# Tuning a minibinder against RipA

RipA is a helix-turn-helix transcriptional regulator from Actinomycetes. The site considered here spans several helices and an adjoining loop, and a 67-residue minibinder meets it mainly through its first and fourth helices.

Target sequence, possibly a single domain: MRGRGYFGRERRGHDQHRAEEAEDRPTVVRSFQARGALLRALCAILQADPGDRRTLAELGRHVGASGRTLSRLFRSDLGMTFPQWRTQLRLHHALILLTGRTPVTAVAHRCGWSSTSAFIEVFRRTFGHTPGSHPAG

Starting binder: MKKDDEKDEKFIKRIKEIMKVVNSLPPEDIFKSPKMQKVLDKMPPGYRSFMKKLLKFDVFLKKLKEQ

Co-folded model of the target and the binder:
Amino acid sequence: MRGRGYFGRERRGHDQHRAEEAEDRPTVVRSFQARGALLRALCAILQADPGDRRTLAELGRHVGASGRTLSRLFRSDLGMTFPQWRTQLRLHHALILLTGRTPVTAVAHRCGWSSTSAFIEVFRRTFGHTPGSHPAG
Amino acid sequence: MKKDDEKDEKFIKRIKEIMKVVNSLPPEDIFKSPKMQKVLDKMPPGYRSFMKKLLKFDVFLKKLKEQ
Repeated sequence: MRGRGYFGRERRGHDQHRAEEAEDRPTVVRSFQARGALLRALCAILQADPGDRRTLAELGRHVGASGRTLSRLFRSDLGMTFPQWRTQLRLHHALILLTGRTPVTAVAHRCGWSSTSAFIEVFRRTFGHTPGSHPAG
Repeated sequence: MKKDDEKDEKFIKRIKEIMKVVNSLPPEDIFKSPKMQKVLDKMPPGYRSFMKKLLKFDVFLKKLKEQ
């Protein structure tokens, strides 16, 4: 039986100029897709559980990046800080829960606020009224 | 008690109307909708600002996923 020629033509070029690879740092910094994947993974975690209270450093451990790297990616790629983004996500979830008539204290807890007062203050600053005092008309 | 229920129903109705427009239109068309403008006009101005930020994030994340 004739075998097929499985290439013996592996080039050894990848071995001889290693200095180029060291200079390039072929890790996360090189790949735009890898940066996007890190942000998507982090955002997906928090979208699935807006009440998650882990710090950016703790979340970074889960997705394989430092908190410093992720903080930089939020600023450079999203144009905002992680706390700003997290607050928007939590308030979005809070509005959904309020349409289901969830009590305000339970909304604060489920959305990850450390206290009901903290939730009410952020909600009021954002929307111009408290969650328990709906605008007339 | 009944009075508080009426205020809650109006608020809930308005939030649901916003969500209906958001779910039925592409992000770029949401703020062109006369229905969205009418609902947001009945609400404090913070809702318009909030919705703009939220939709901006949603569009950005969608673009990352499509790459």

All structures and outcomes here are model predictions, and experiments might show otherwise. Each mutant is compared with the parent sequence, the best design up to that point.

## Y47M

What happens when methionine replaces Tyr47 in the binder's fourth helix?

Prediction: The mutant ranks far worse, and no reliable bound arrangement emerges. Tyr47 rests against the target's Leu95, Phe127 and His129 and hydrogen bonds to that histidine. Flexible methionine offers neither the ring nor the hydroxyl, on which this pose may depend.

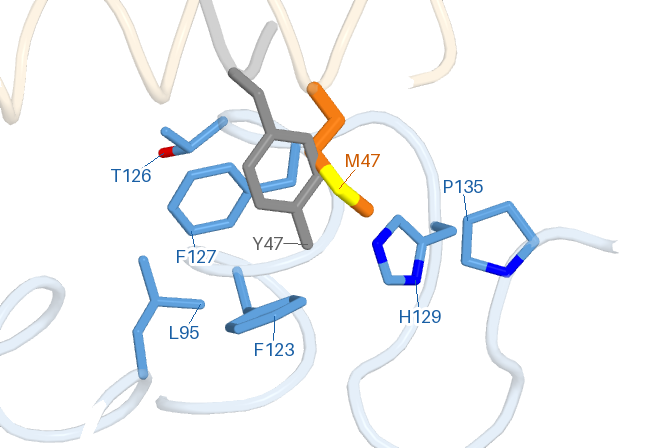
Y47M laid onto the parent's pose, with the old side chain gray, the new one orange and target residues, including Leu95, Phe127 and His129, blue. Dashes in these pictures mark polar contacts in a single prediction; a bond that most other predictions lack is treated as absent in the text.

## K10W + F50Y

How does the binder fare with tryptophan at 10 and tyrosine at 50?

Prediction: It scores far below the parent sequence. Binder Phe50 nestles among the target's Gln88, Leu91, His92, Leu95, Thr126 and Phe127. Tyrosine hydrogen bonds to His92 but keeps only the packing on Leu95 and Phe127, while Trp10 merely grazes target Pro135. The hydroxyl may suit this largely nonpolar patch poorly, though neither mutation is tested alone.

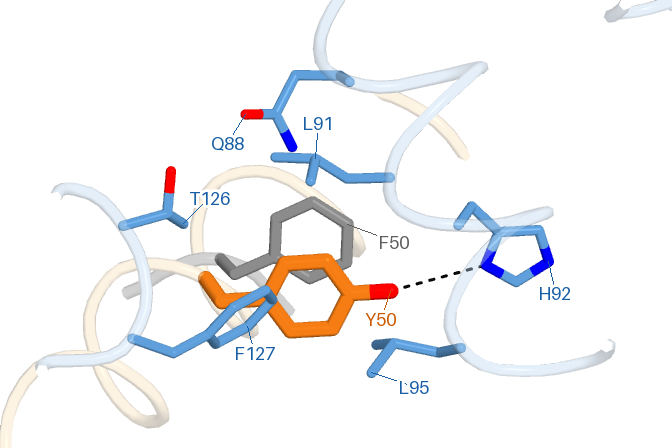
F50Y among the target's Leu91, His92, Leu95 and Phe127.

## K7R + K16E + L61Q

What follows from changing two lysines in the first helix and a leucine in the fourth?

Prediction: The ranking is about the same, so the parent sequence stays. Binder Arg7 and Glu16 lean on the target's His134 and Thr99, which the lysines only brush. Polar Gln61 loosens the leucine's contact with target Cys43. Small gains and losses may cancel.

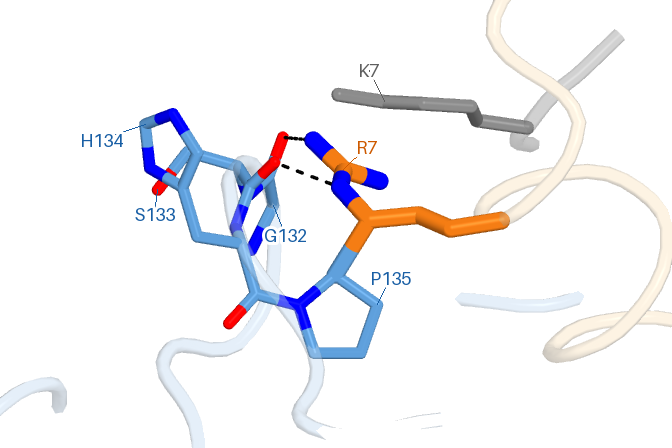
K7R beside the target's Ser133, His134 and Pro135.

## I12V

What does removing one carbon from the binder's Ile12 do?

Prediction: Predicted binding is weaker. Isoleucine reaches the target's Thr99 and Arg101, but valine reaches only Thr99, and binder Asp8 and Arg14 lose hydrogen bonds to the target. Valine seems too short to seat the first helix as well.

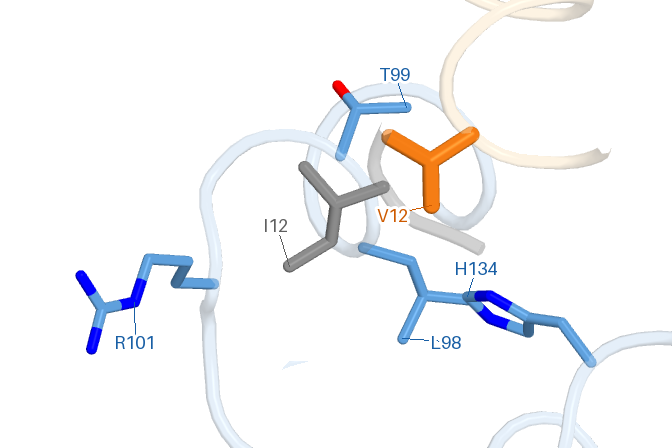
I12V near the target's Leu98, Thr99 and Arg101.

## F57L

Does it matter whether binder position 57 is aromatic?

Prediction: The mutant scores level with the parent sequence and is not kept. Phenylalanine touches the target's Met80, Trp85 and Gln88, whereas leucine touches Leu78 and Trp85. A hydrophobic side chain against Trp85 appears sufficient.

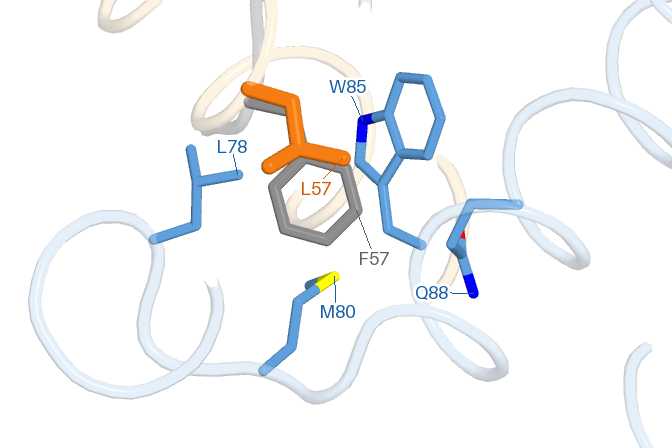
F57L with the target's Leu78, Met80, Trp85 and Gln88.

## I12L

What if the side chain at binder position 12 keeps its size but branches farther from the backbone?

Prediction: The mutant ranks better and becomes the parent sequence. Leu12 keeps the contact with target Thr99 and exchanges Arg101 for nonpolar Leu98. The binder shifts, giving up its Asp8 salt bridge to target Arg101, while its Asp4 and Asp5 gain hydrogen bonds to the target's Thr130 and Ser133 backbone. Leucine's shape probably helps the helix settle against this loop.

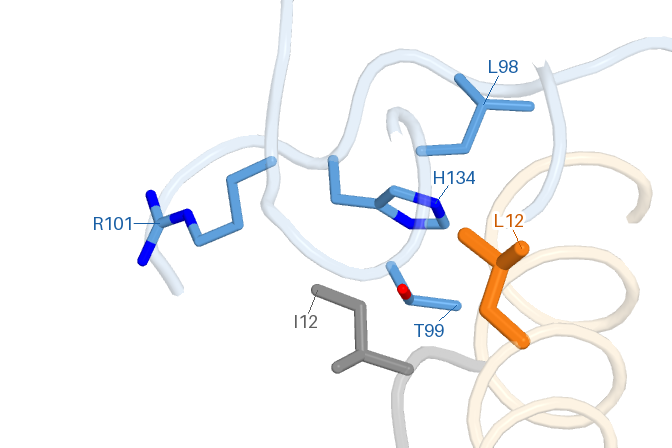
I12L near the target's Leu98, Thr99 and Arg101.

## K7E + L12P + F57I

How do a charge reversal, a proline and an isoleucine work together?

Prediction: This mutant scores below the parent sequence. Binder position 7 lets go of target His129, position 12 leaves Leu98 and Thr99, and the shifted pose loses hydrogen bonds to the loop. Binder Ile57 still meets target Trp85. Helix-disrupting proline is a plausible cause, but its effect is not isolated.

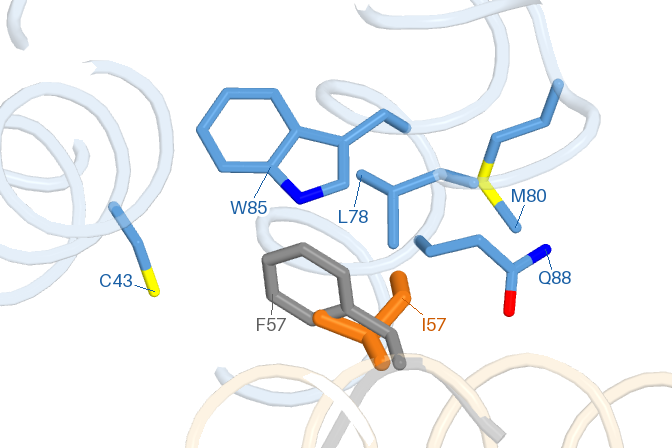
F57I with the target's Leu78, Met80, Trp85 and Gln88.

## K7N + L61E

What comes of asparagine at binder position 7 and glutamate at 61?

Prediction: Binding is predicted to be much weaker. Position 7 moves from target His129 to His134, and the binder's Asp4, Asp5 and Asp8 lose their hydrogen bonds to the loop. Leu61 lies against target Arg40, but glutamate makes no lasting contact despite the opposite charge. Either mutation could be responsible.

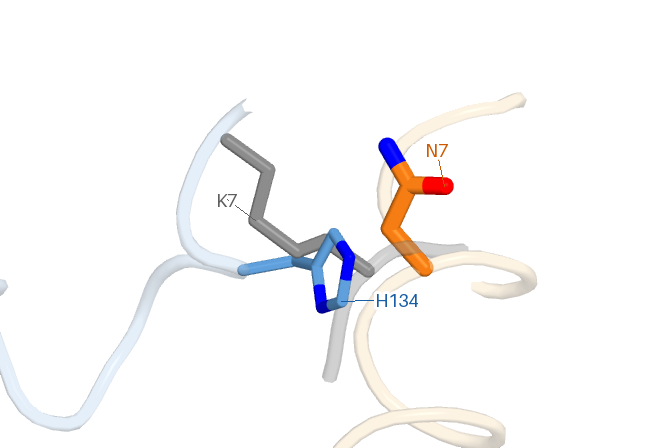
K7N near target His134, with the old binder laid onto the new pose.

## K53Y

How does a ring in place of the binder's Lys53 affect the fit?

Prediction: The mutant ranks far worse. Tyrosine keeps the lysine's contact with target Met80 and adds Gln88, but the pose moves and the binder's Asp4, Asp5 and Lys7 lose their loop contacts. A local gain seems to come at the expense of the distant first helix.

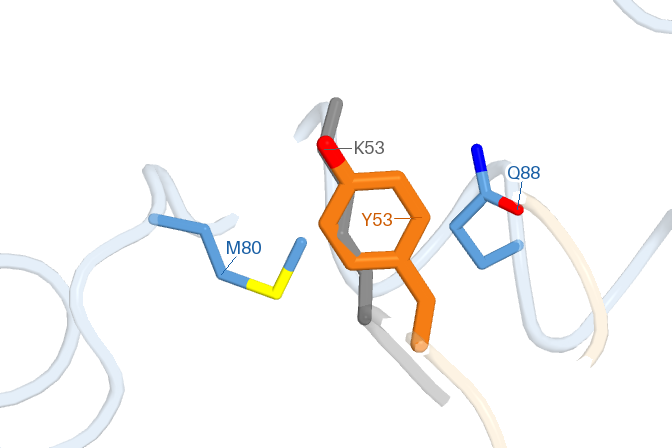
K53Y beside the target's Met80 and Gln88.

## K65M

What is the effect of removing the charge at binder position 65?

Prediction: Predicted binding is essentially unchanged, and the parent sequence stands. Both side chains lie against target Arg40, suggesting that the long chain matters more than its charge.

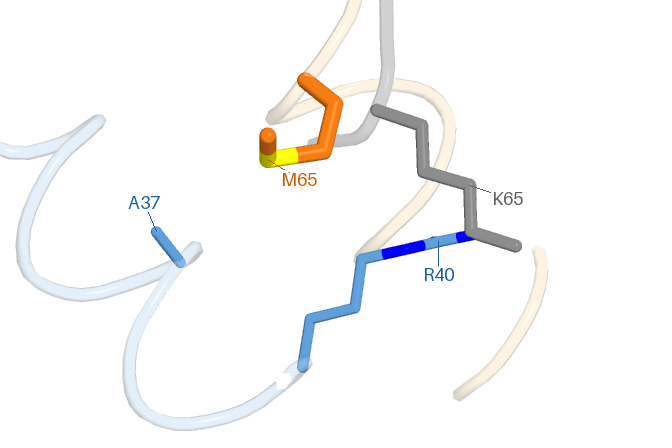
K65M near the target's Ala37 and Arg40.

## D5K + I15E + F50Y

How does the binder respond to lysine at 5, glutamate at 15 and tyrosine at 50?

Prediction: It scores far below the parent sequence, with no dependable pose. In the parent, Asp5 hydrogen bonds to the target's Ser133 backbone, Ile15 covers target Leu95 and Thr99, and Phe50 occupies the patch around target Leu91. A charge facing Leu95 could be costly, but the three effects cannot be separated.

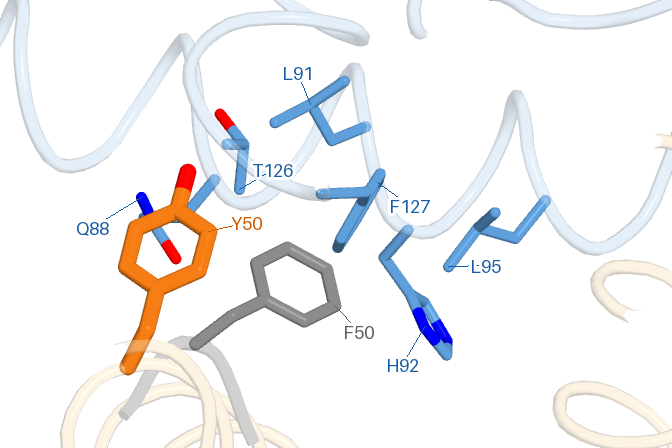
F50Y laid onto the parent's pose among the target's Leu91, His92, Leu95 and Phe127.

## G46Q + Y47A + K65M

What happens when binder position 46 grows, 47 shrinks and 65 becomes methionine?

Prediction: Predicted binding is stronger, and all three mutations enter the parent sequence. Where glycine only skims target Thr126, Gln46 packs against it and hydrogen bonds to the Arg125 backbone. Ala47 still touches target Phe127, and Met65 adds Ala44 to its Arg40 contact. The pose shifts, bringing binder Met51 onto target Leu95.

Since K65M alone is neutral, the gain probably involves 46, 47 or both. In the parent, Tyr47 already lacks its hydrogen bond to target His129, which may make it easier to replace than at the start.

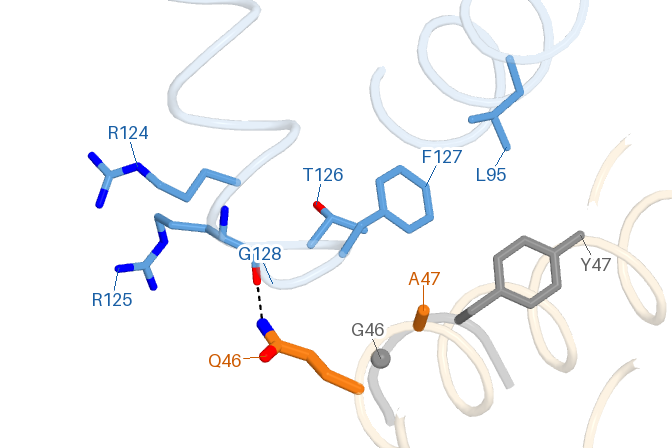
Y47A and G46Q beside the target's Arg125, Thr126 and Phe127.

## M19L + F50G

What results from leucine at binder position 19 and glycine at 50?

Prediction: The mutant scores above the parent sequence and takes its place. Position 19 moves from target Thr99 to hydrophobic Ile96. Gly50 gives up the ring's packing on the target's Gln88, Leu91, Thr126 and Phe127. However, binder Ala47 gains a backbone-to-backbone hydrogen bond with Phe127, and Gln46 settles onto Phe127 and Gly128. Removing bulk may let the helix approach more closely, although M19L could also account for the gain.

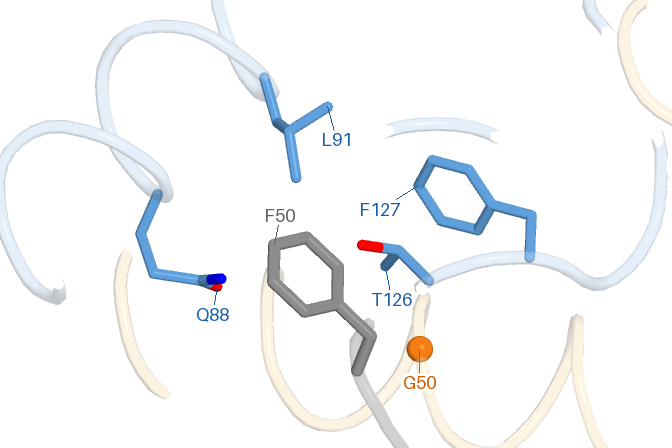
F50G near the target's Gln88, Leu91, Thr126 and Phe127.

## D4P + L12W

How do proline at 4 and tryptophan at 12 affect the binder's first helix?

Prediction: The mutant ranks worse. Trp12 extends beyond target Leu98 to Leu95, Thr99, Phe123 and Pro135, and hydrogen bonds to the Ser133 backbone. Pro4 loses the aspartate's hydrogen bonds to target Thr130, and binder Asp8 slips from Pro131 and Gly132 toward Ser133. The extra packing apparently does not offset the disturbed loop contacts.

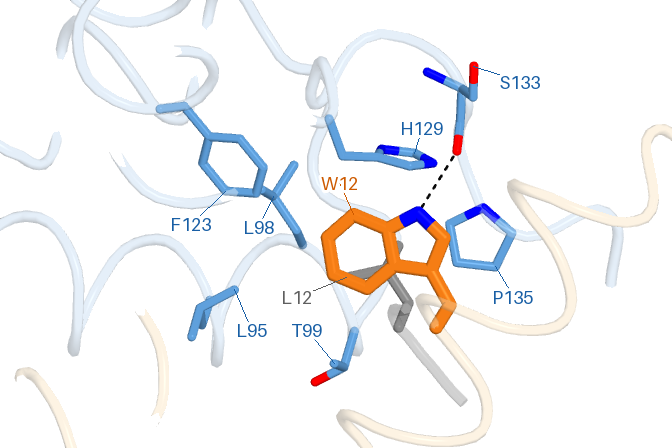
L12W among the target's Leu95, Leu98, Phe123, Ser133 and Pro135.

## A47Y

What happens if tyrosine returns to binder position 47?

Prediction: Expected binding is much weaker. The ring touches the target's Phe127 and His129, but the backbone hydrogen bond to Phe127 disappears. Binder Gln46 and Asp4 also lose their bonds to the target backbone at Arg125 and Thr130. A residue that suits the starting pose now seems too bulky.

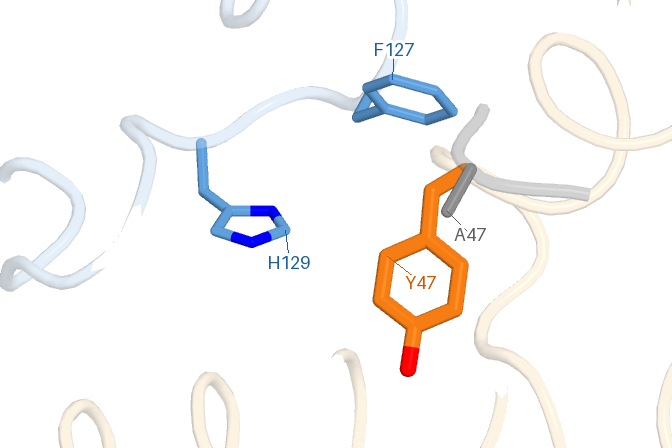
A47Y beside the target's Phe127 and His129.

## L12W

How does tryptophan at binder position 12 perform on its own?

Prediction: It scores below the parent sequence, which is retained. The ring again spreads across the target's Leu95, Leu98, Thr99, Phe123 and Pro135, yet binder Asp4 loses its hold on target His129 and Thr130. Tryptophan therefore carries a penalty without D4P, perhaps by levering the helix's start away from the loop.

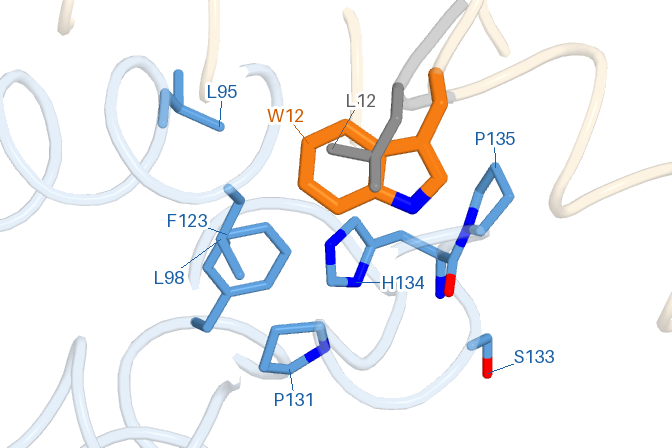
L12W among the target's Leu95, Leu98, Phe123 and Pro135.

## The resulting design

The best design carries I12L + M19L + G46Q + Y47A + F50G + K65M. It ranks far better than the start, and its interface is predicted with confidence.

Final binder: MKKDDEKDEKFLKRIKEILKVVNSLPPEDIFKSPKMQKVLDKMPPQARSGMKKLLKFDVFLKKLMEQ

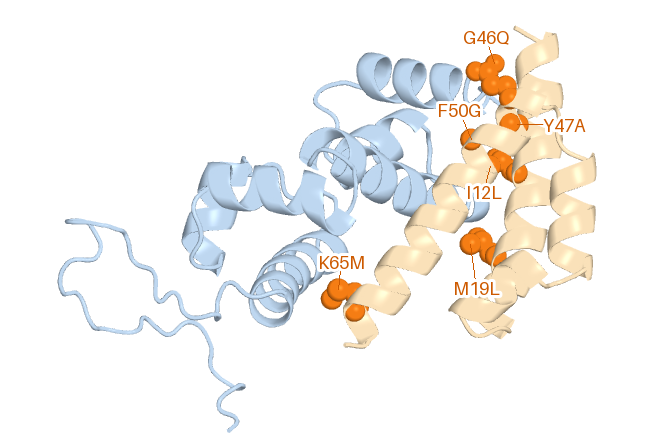
The final complex, with the target pale blue, the binder pale orange and side chains that differ from the start as orange spheres.

## What RipA wants from a binder

The predictions favor a first helix that anchors the target loop from His129 to Gly132 through hydrogen bonds from binder Asp4 and Asp8. Hydrophobic Phe11, Leu12, Ile15 and Leu19 follow, covering the target's Leu95, Ile96, Leu98, Thr99 and Phe123. At 12, leucine is preferred to isoleucine, valine and tryptophan.

On the fourth helix, they favor glutamine at 46 together with small residues at 47 and 50, a combination that hydrogen bonds to the target backbone at Arg125 and Phe127. Binder Met51, Leu54 and Phe57 supply nonpolar packing from target Leu95 to Trp85, and Asp58 hydrogen bonds to target His92. Binder positions 57 and 65, the latter near target Arg40, tolerate some variation.

They disfavor tyrosine at 53, and at 47 once the helix has settled against the target backbone. Tyrosine at 50, glutamate at 15 or 61 and proline in the first helix are suspect, though seen only in combinations. Above all, added side-chain contact tends to rank worse when it costs the hydrogen bonds to the target's loop.